# Mutations in a minibinder against a 2'-5' RNA ligase superfamily protein

The binder covers a largely hydrophobic surface, formed by a helix, a neighbouring strand and adjacent loops, on a 2'-5' RNA ligase superfamily protein from Pseudonocardiaceae.

Target sequence: MADALVCHFDDETESRLRELRKRLGEAGIDVPGERPGVTMARAGSIPAAARTALRGELELLSIPDLWLHTLGTLPGDERMLLLGAVVDTELLAVHSAVHDALAGKVKNPSAYYFPGAWIPYCALARGLDADQLARAFTALLPPEPVRAAVREISVVDTRTGDSEPLLAI

Starting binder sequence: GIETVKDGDVILAFIEDENDLYLVILLKDEDIYYFFYASNTPGKAFLYFKEITKEEYDEKLKFIEELNQ

The two are predicted to dock like this:
Amino acid sequence: MADALVCHFDDETESRLRELRKRLGEAGIDVPGERPGVTMARAGSIPAAARTALRGELELLSIPDLWLHTLGTLPGDERMLLLGAVVDTELLAVHSAVHDALAGKVKNPSAYYFPGAWIPYCALARGLDADQLARAFTALLPPEPVRAAVREISVVDTRTGDSEPLLAI
Amino acid sequence: GIETVKDGDVILAFIEDENDLYLVILLKDEDIYYFFYASNTPGKAFLYFKEITKEEYDEKLKFIEELNQ
């Protein structure tokens, strides 16, 4: 069982991201139904004490818009089509504060999301083979970046989809 | 090793070098050329995607073809 701390976006941003998924669907790519988002942290468990610490920290932060600029993928066994977020000082400060609040309070944290290792992205489709990935890239050319206003930060149980909001903007 | 897949105007090159895995993608859409490059090596992970010139595209294509030989 794995918990994720996920940024979700305002209605306009979600509509734009779902439009991109619709274009992928028209190109024959299976697309996920869950809300598009950007994950800031993952762990085997983010328990109540950690969630309380996160709420306290998040209330003190100004959460920037995310600039979902870079059409891409990540190499590996599961290939996804994604939009990478531009990394700037403001985003890194939020991410660092999140990880400071989680430190020592979670079970089995994923190092892929630690400061210094994190690539922020919004997945548009997952589980692509190479031919599907080629079609997915082509379907979204020319790339159109998405400026994403964050509306909600939640802990999501990635196995069930259950969600607990920690911050609403 | 290198594995190359071509699908129309898209070329993907999966490059495995010791413990590192890289992905290079060259794309052509009409007269516009794109280059994508990524790695997921821990501590060195990155994404790079940019419109490039035809000259740059031709150079990168030649490099991929030479790696396949």
């Amino acid at each position: 069982m794995a918990d994720a701390l996920v940024c979700h976006f305002d209605d306009e941003t979600e509509s734009r991201l779902r439009e991109l998924r619709k274009r992928l669907g028209e190109a024959g790519i299976d697309v996920p139904g869950e809300r598009p988002g950007v994950t800031m942290a993952r762990a085997g468990s983010i328990p109540a004490a950690a969630r309380t610490a996160l709420r306290g920290e998040l209330e003190l932060l100004s959460i920037p818009d995310l600039w979902l600029h870079t059409l891409g993928t990540l190499p590996g066994d599961e290939r996804m089509l994604l939009l990478g977020a531009v990394v700037d000082t403001e985003l890194l400060a939020v991410h660092s504060a999140v990880h400071d609040a989680l430190a020592g309070k979670v079970k089995n944290p994923s190092a892929y999301y630690f400061p210094g290792a994190w690539i922020p992205y919004c997945a548009l489709a997952r589980g692509l083979d190479a031919d599907q990935l080629a079609r997915a890239f082509t379907a979204l050319l020319p790339p159109e970046p998405v400026r994403a206003a964050v509306r909600e930060i939640s802990v999501v149980d990635t196995r069930t989809g259950d969600s607990e909001p920690l911050l609403a903007i | 090793g290198i594995e190359t897949v071509k699908d129309g105007d898209v070329i993907l090159a999966f490059i495995e070098d010791e413990n590192d895995l890289y992905l290079v993608i060259l794309l052509k859409d009409e007269d516009i050329y794109y280059f994508f490059y990524a790695s997921n090596t821990p501590g060195k992970a990155f994404l790079y995607f940019k419109e490039i010139t035809k000259e740059e595209y031709d150079e990168k294509l030649k490099f991929i073809e030479e790696l396949n030989q």

The 69-residue binder lays a five-stranded sheet over the target helix carrying A130, A134 and F137, the strand T70 to G72, and the loop T73 to G76. Every residue numbered 70 or above here belongs to the target, and all others to the binder.

All structures and effects come from comparing computed models of the interface; none is measured. Each variant is made from, and compared with, the best design so far, called the parent sequence.

## Variant 1: N40V and L47W

Binder loop residue N40 hydrogen bonds to the backbone of target P75, while L47, on strand 5, contacts L74 and I119. Modelling places N40V with L47W far below the parent sequence. No reliable binding arrangement emerges. Valine cannot make the side-chain hydrogen bond and tryptophan may be too bulky, but their effects cannot be separated.

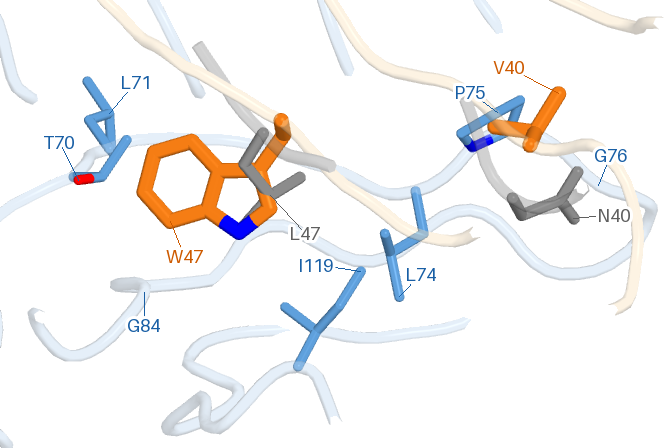
L47W and N40V laid onto the earlier pose near target L74, P75 and I119, with old side chains gray, new ones orange and target residues blue. These views use one predicted model apiece and draw its polar contacts as dashes; a bond that most other predictions lack is treated as absent in the text.

## Variant 2: L27I and S39L

L27, on strand 3, rests against target F137 and L141; S39, on strand 4, grazes P75. The pair leaves predicted binding about the same and is not kept. I27 retains both contacts, as suits a conservative exchange, and L39 finds no lasting partner.

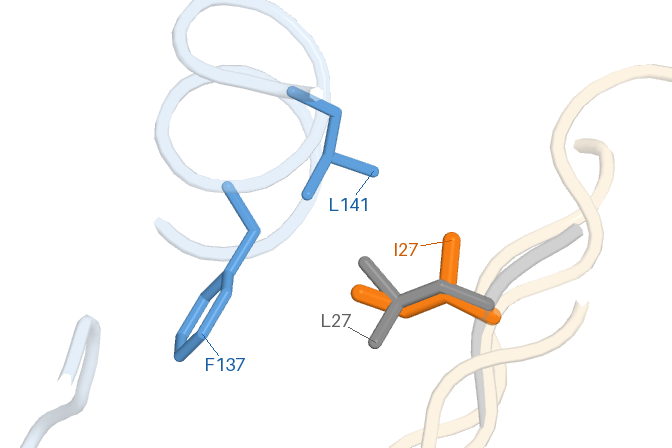
L27I beside target F137 and L141.

## Variant 3: N40R

This mutation replaces the loop asparagine that bonds to the backbone of target P75. N40R is a predicted upgrade to binding and enters the parent sequence. Arginine gives up the hydrogen bond but lies against L74, P75 and Y112. Its length probably helps by covering more of the loop and reaching the tyrosine ring.

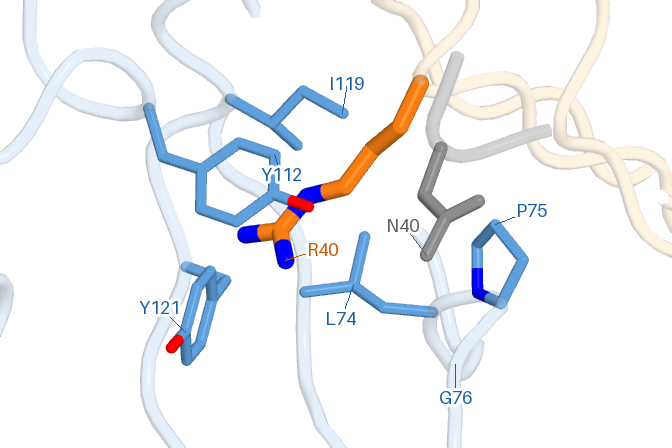
N40R with target L74, P75 and Y112.

## Variant 4: Y34V and L47K

Y34, on strand 4, contacts target L141, and L47 contacts I119. The prediction puts Y34V with L47K far below the parent sequence, and the complex has no dependable geometry. Lost aromatic surface or a charge beside I119 could each be responsible.

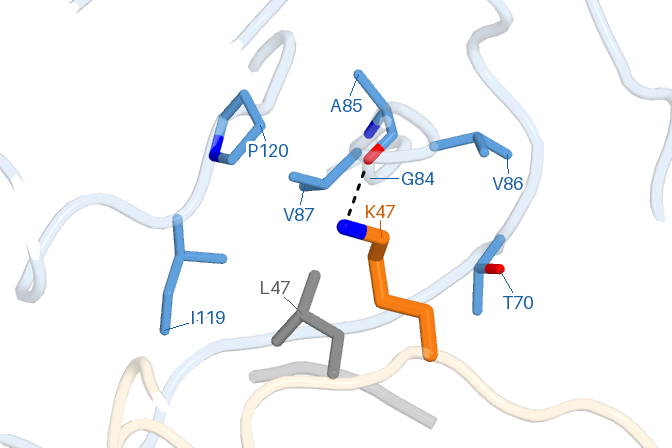
L47K near target T70, G84 and I119.

## Variant 5: R40A and Y48R

R40 spans target L74, P75 and Y112, whereas Y48, on strand 5, only brushes T70. Together the mutations greatly impair predicted binding. A40 keeps only P75, and R48 remains marginal. The shortened side chain at 40 is the likelier cause, although it is not isolated here.

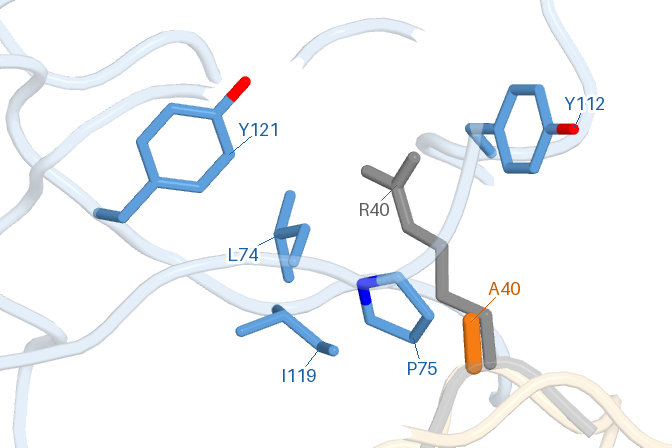
R40A with target L74, P75 and Y112.

## Variant 6: F36Y

F36, on strand 4, sits against target G72, T73 and F137. F36Y amounts to a downgrade in modelled binding. Tyrosine keeps these contacts and adds a hydrogen bond to the T73 backbone, while binder F49 loses F137. The bond may not repay the cost of removing the hydroxyl from water.

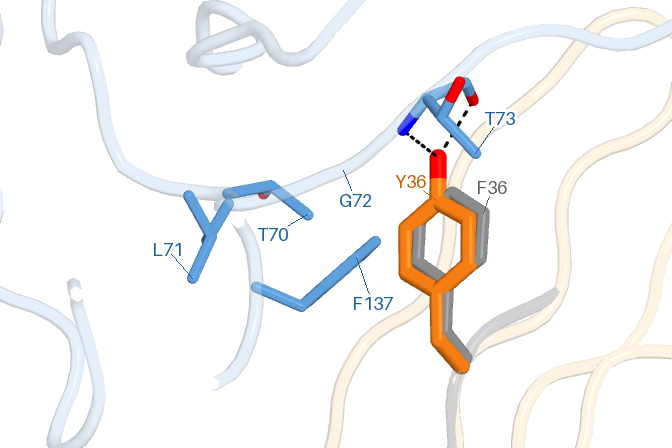
F36Y against target G72, T73 and F137.

## Variant 7: R40M

Methionine replaces the arginine lying across target L74, P75 and Y112. Computation places R40M below the parent sequence. M40 reaches P75 and Y112 but loses L74, suggesting that a long nonpolar chain only partly substitutes for arginine and its flat, charged tip.

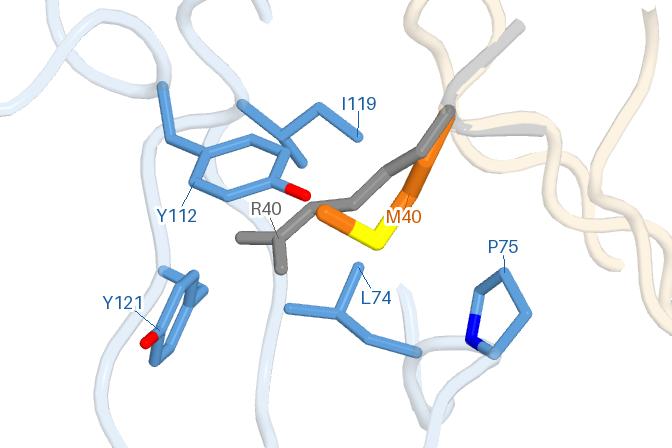
R40M near target L74, P75 and Y112.

## Variant 8: D7K and I32L

D7, on strand 1, touches target A134 and lies near the similarly charged D131; I32, on strand 4, has no consistent contact. The pair improves predicted binding, and both mutations are carried forward. K7 contacts D131 and A134, while L32 stays off the target. Relief of charge repulsion is the plausible reason, though neither mutation is tested alone.

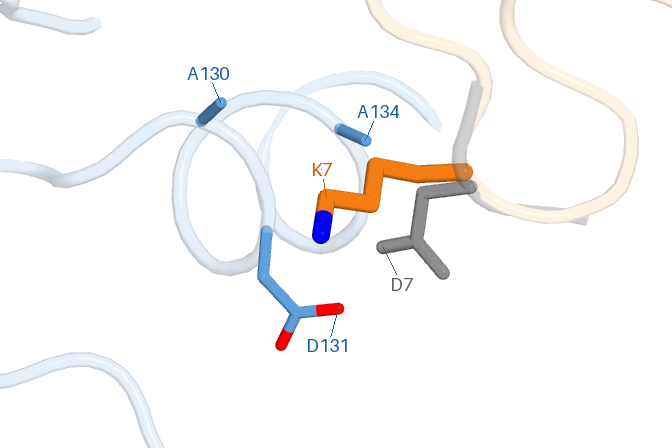
D7K beside target A130, D131 and A134.

## Variant 9: I25F

I25, on strand 3, leans on target F137. I25F is a computed downgrade to binding. The ring adds T73, but binder L21 loses P75 and L23 loses L74. In this background, the larger side chain may ease its neighbours away from the target loop.

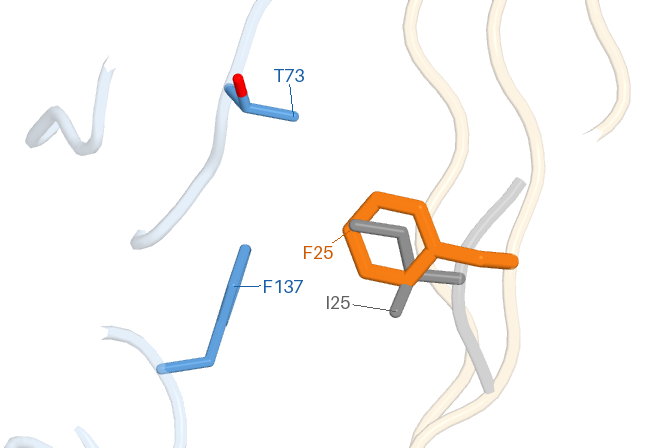
I25F with target T73 and F137.

## Variant 10: I25F and E30K

The same mutation opposite target F137 is paired with one at E30, a loop residue without a stable contact. Modelling ranks the combination below the parent sequence. F25 touches only F137, K30 remains unengaged, and L23 again loses L74. A new backbone hydrogen bond from binder G43 to target G116 apparently fails to compensate.

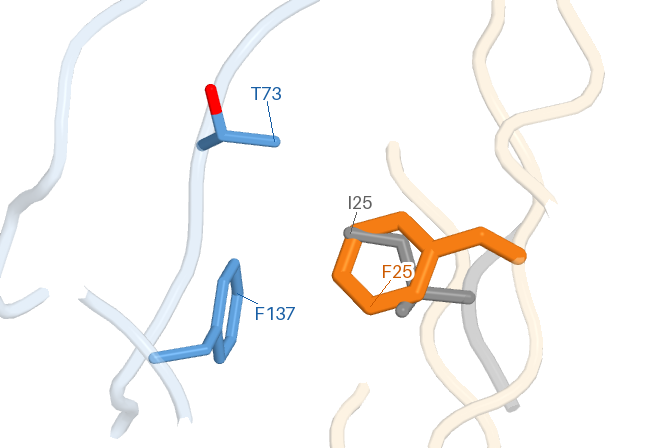
I25F near target T73 and F137.

## Variant 11: D20N and I25F

I25F, facing target F137, now accompanies a mutation at D20, a strand 3 residue with no persistent contact. This pair improves predicted binding, and both join the parent sequence. F25 contacts F137 and L141, N20 grazes P75, and V5 gains D131 and A134.

Since I25F alone is unfavorable in the same parent sequence, D20N makes the difference when F25 is present. Its faint contact does not explain why, and its effect without F25 is unknown.

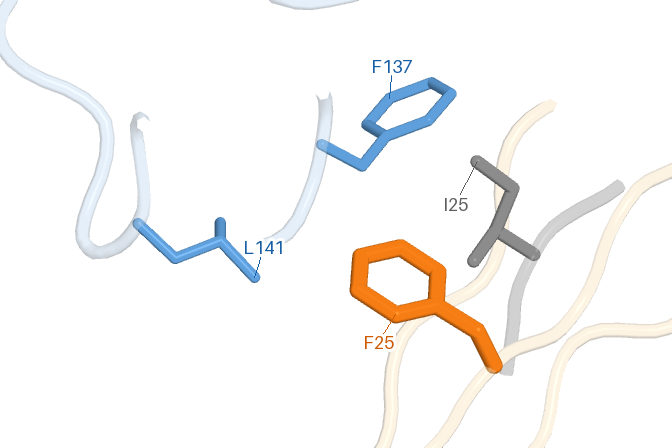
I25F with target F137 and L141, the old binder laid onto the new pose.

## Variant 12: F36Q

F36 now covers target G72 and T73. F36Q is a large downgrade to expected binding. Glutamine touches G72 and hydrogen bonds to the T73 backbone, while V5 and L12 lose helix contacts. Glycine leaves the target backbone exposed, and a flat ring probably covers it better than a flexible polar chain.

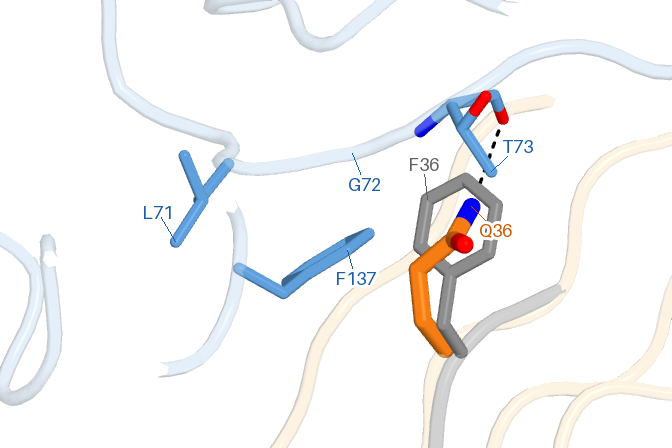
F36Q against target L71, G72 and T73.

## Variant 13: A38I

A38, on strand 4, makes only faint contact with target T73, L74 and P75. The prediction places A38I far below the parent sequence. Isoleucine engages L74, P75 and I119, but V5 loses A134, E16 loses P75 and L21 loses T73. The branched side chain may act as a wedge between the surfaces.

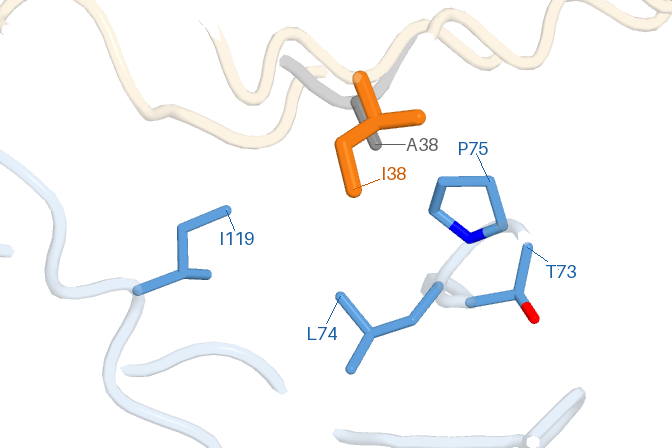
A38I among target T73, L74, P75 and I119.

## Variant 14: F25L

F25 bridges target F137 and L141. F25L impairs modelled binding. Leucine keeps only F137, and L23 takes over from L21 at T73 and P75. With N20 present, the ring's reach to L141 appears useful.

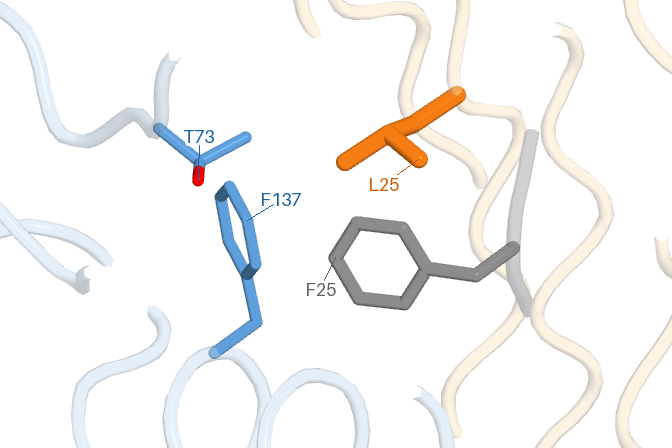
F25L near target T73 and F137, the old binder laid onto the new pose.

## Variant 15: F49G

F49, on strand 5, contacts target F137, L141 and P143. F49G is a predicted upgrade to binding and is retained. Glycine merely skims T70, but L12 gains L133 and F137, and L27 gains T138. Removing a ring that shares two partners with F25 may relieve crowding and let the sheet settle against the helix.

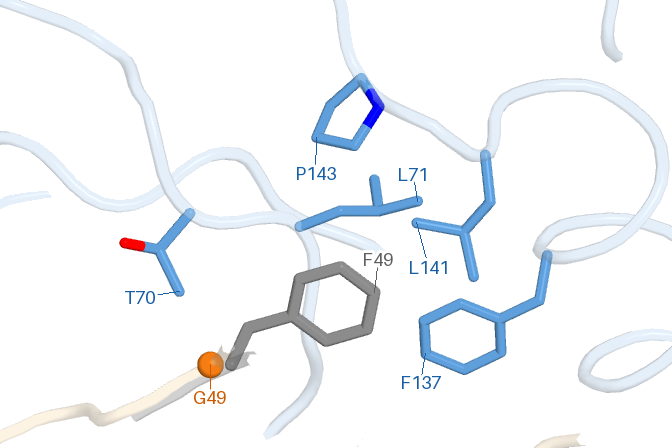
F49G with target T70, F137, L141 and P143.

## Variant 16: F14E

F14, on strand 2, rests on target A130. Computation puts F14E far below the parent sequence. Glutamate contacts P75, hydrogen bonds to the G76 backbone and forms a salt bridge with R79. However, the A130 contact disappears, V5 loses A134, and L12 loses A134 and F137. The polar gains seem to cost more valuable packing on the helix.

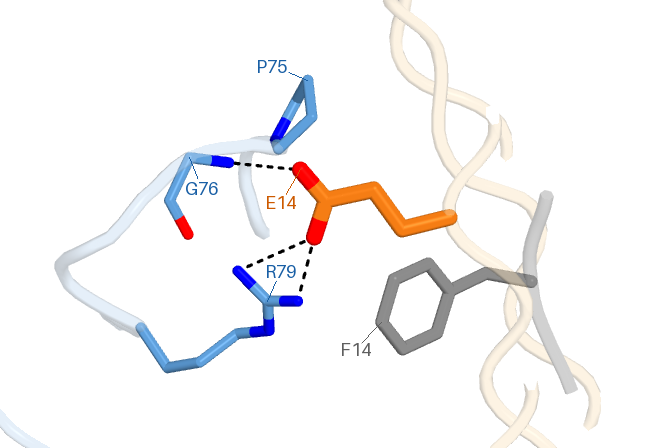
F14E with target P75, G76 and R79, the old binder laid onto the new pose.

## Variant 17: F36Q

With G49 in the parent sequence, F36 extends across target T70, L71, G72 and T73. In this setting F36Q again sharply impairs predicted binding. Glutamine keeps G72 and T73 and bonds to the T73 backbone, but loses T70 and L71, supporting the inference that broad coverage matters here.

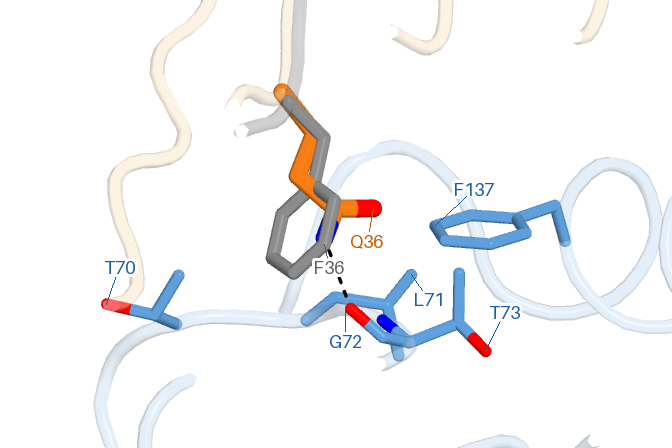
F36Q along target T70, L71, G72 and T73.

## Variant 18: D17F and F36L

D17, on strand 2, lightly touches target P75, while F36 covers T70 to T73. D17F with F36L is a large downgrade in the prediction, which yields no trustworthy placement of the binder. Leucine may be a poor substitute for the flat ring, but D17F could also be responsible.

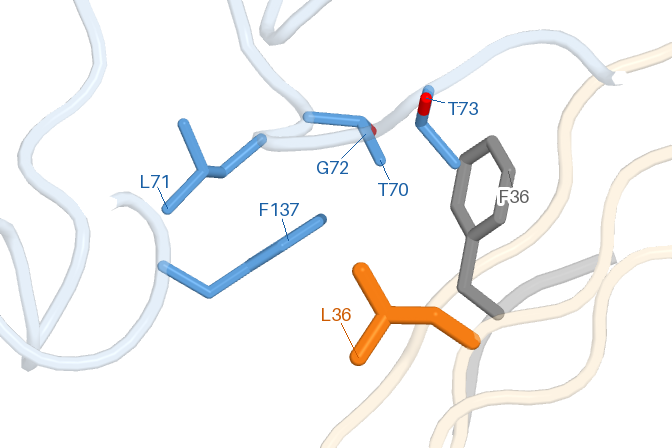
F36L near target T70 to T73 and F137.

## The design with D7K, D20N, I25F, I32L, N40R and F49G

Variant 15 is the best overall, with a confidently modelled interface and far better predicted binding than the starting design.

Final binder sequence: GIETVKKGDVILAFIEDENNLYLVFLLKDEDLYYFFYASRTPGKAFLYGKEITKEEYDEKLKFIEELNQ

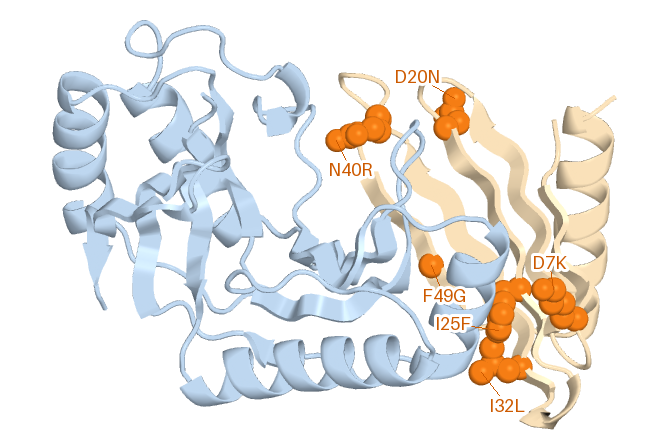
The final complex, with the target pale blue, the binder pale orange and side chains that differ from the start as orange spheres.

The predictions favor a hydrophobic sheet face against the target helix. Binder V5, L12 and F14 cover the region around A130 and A134, while L23, F25, L27, L32 and Y34 gather around F137, T138 and L141. Phenylalanine is preferred at 36, over target G72, and at 25 when accompanied by N20. Arginine at 40 best spans L74, P75 and Y112. Nonpolar A45 and L47 cover I119, although L47 is only changed in pairs. Complementary charges flank this surface, with salt bridges from K7 to target D131 and from E16 to R79.

The models disfavor polar replacements at 14 and 36, even those that add hydrogen bonds, and probably an acidic residue beside D131. They also favor leaving room, with alanine over isoleucine at 38 and, in the F25 background, glycine over phenylalanine at 49.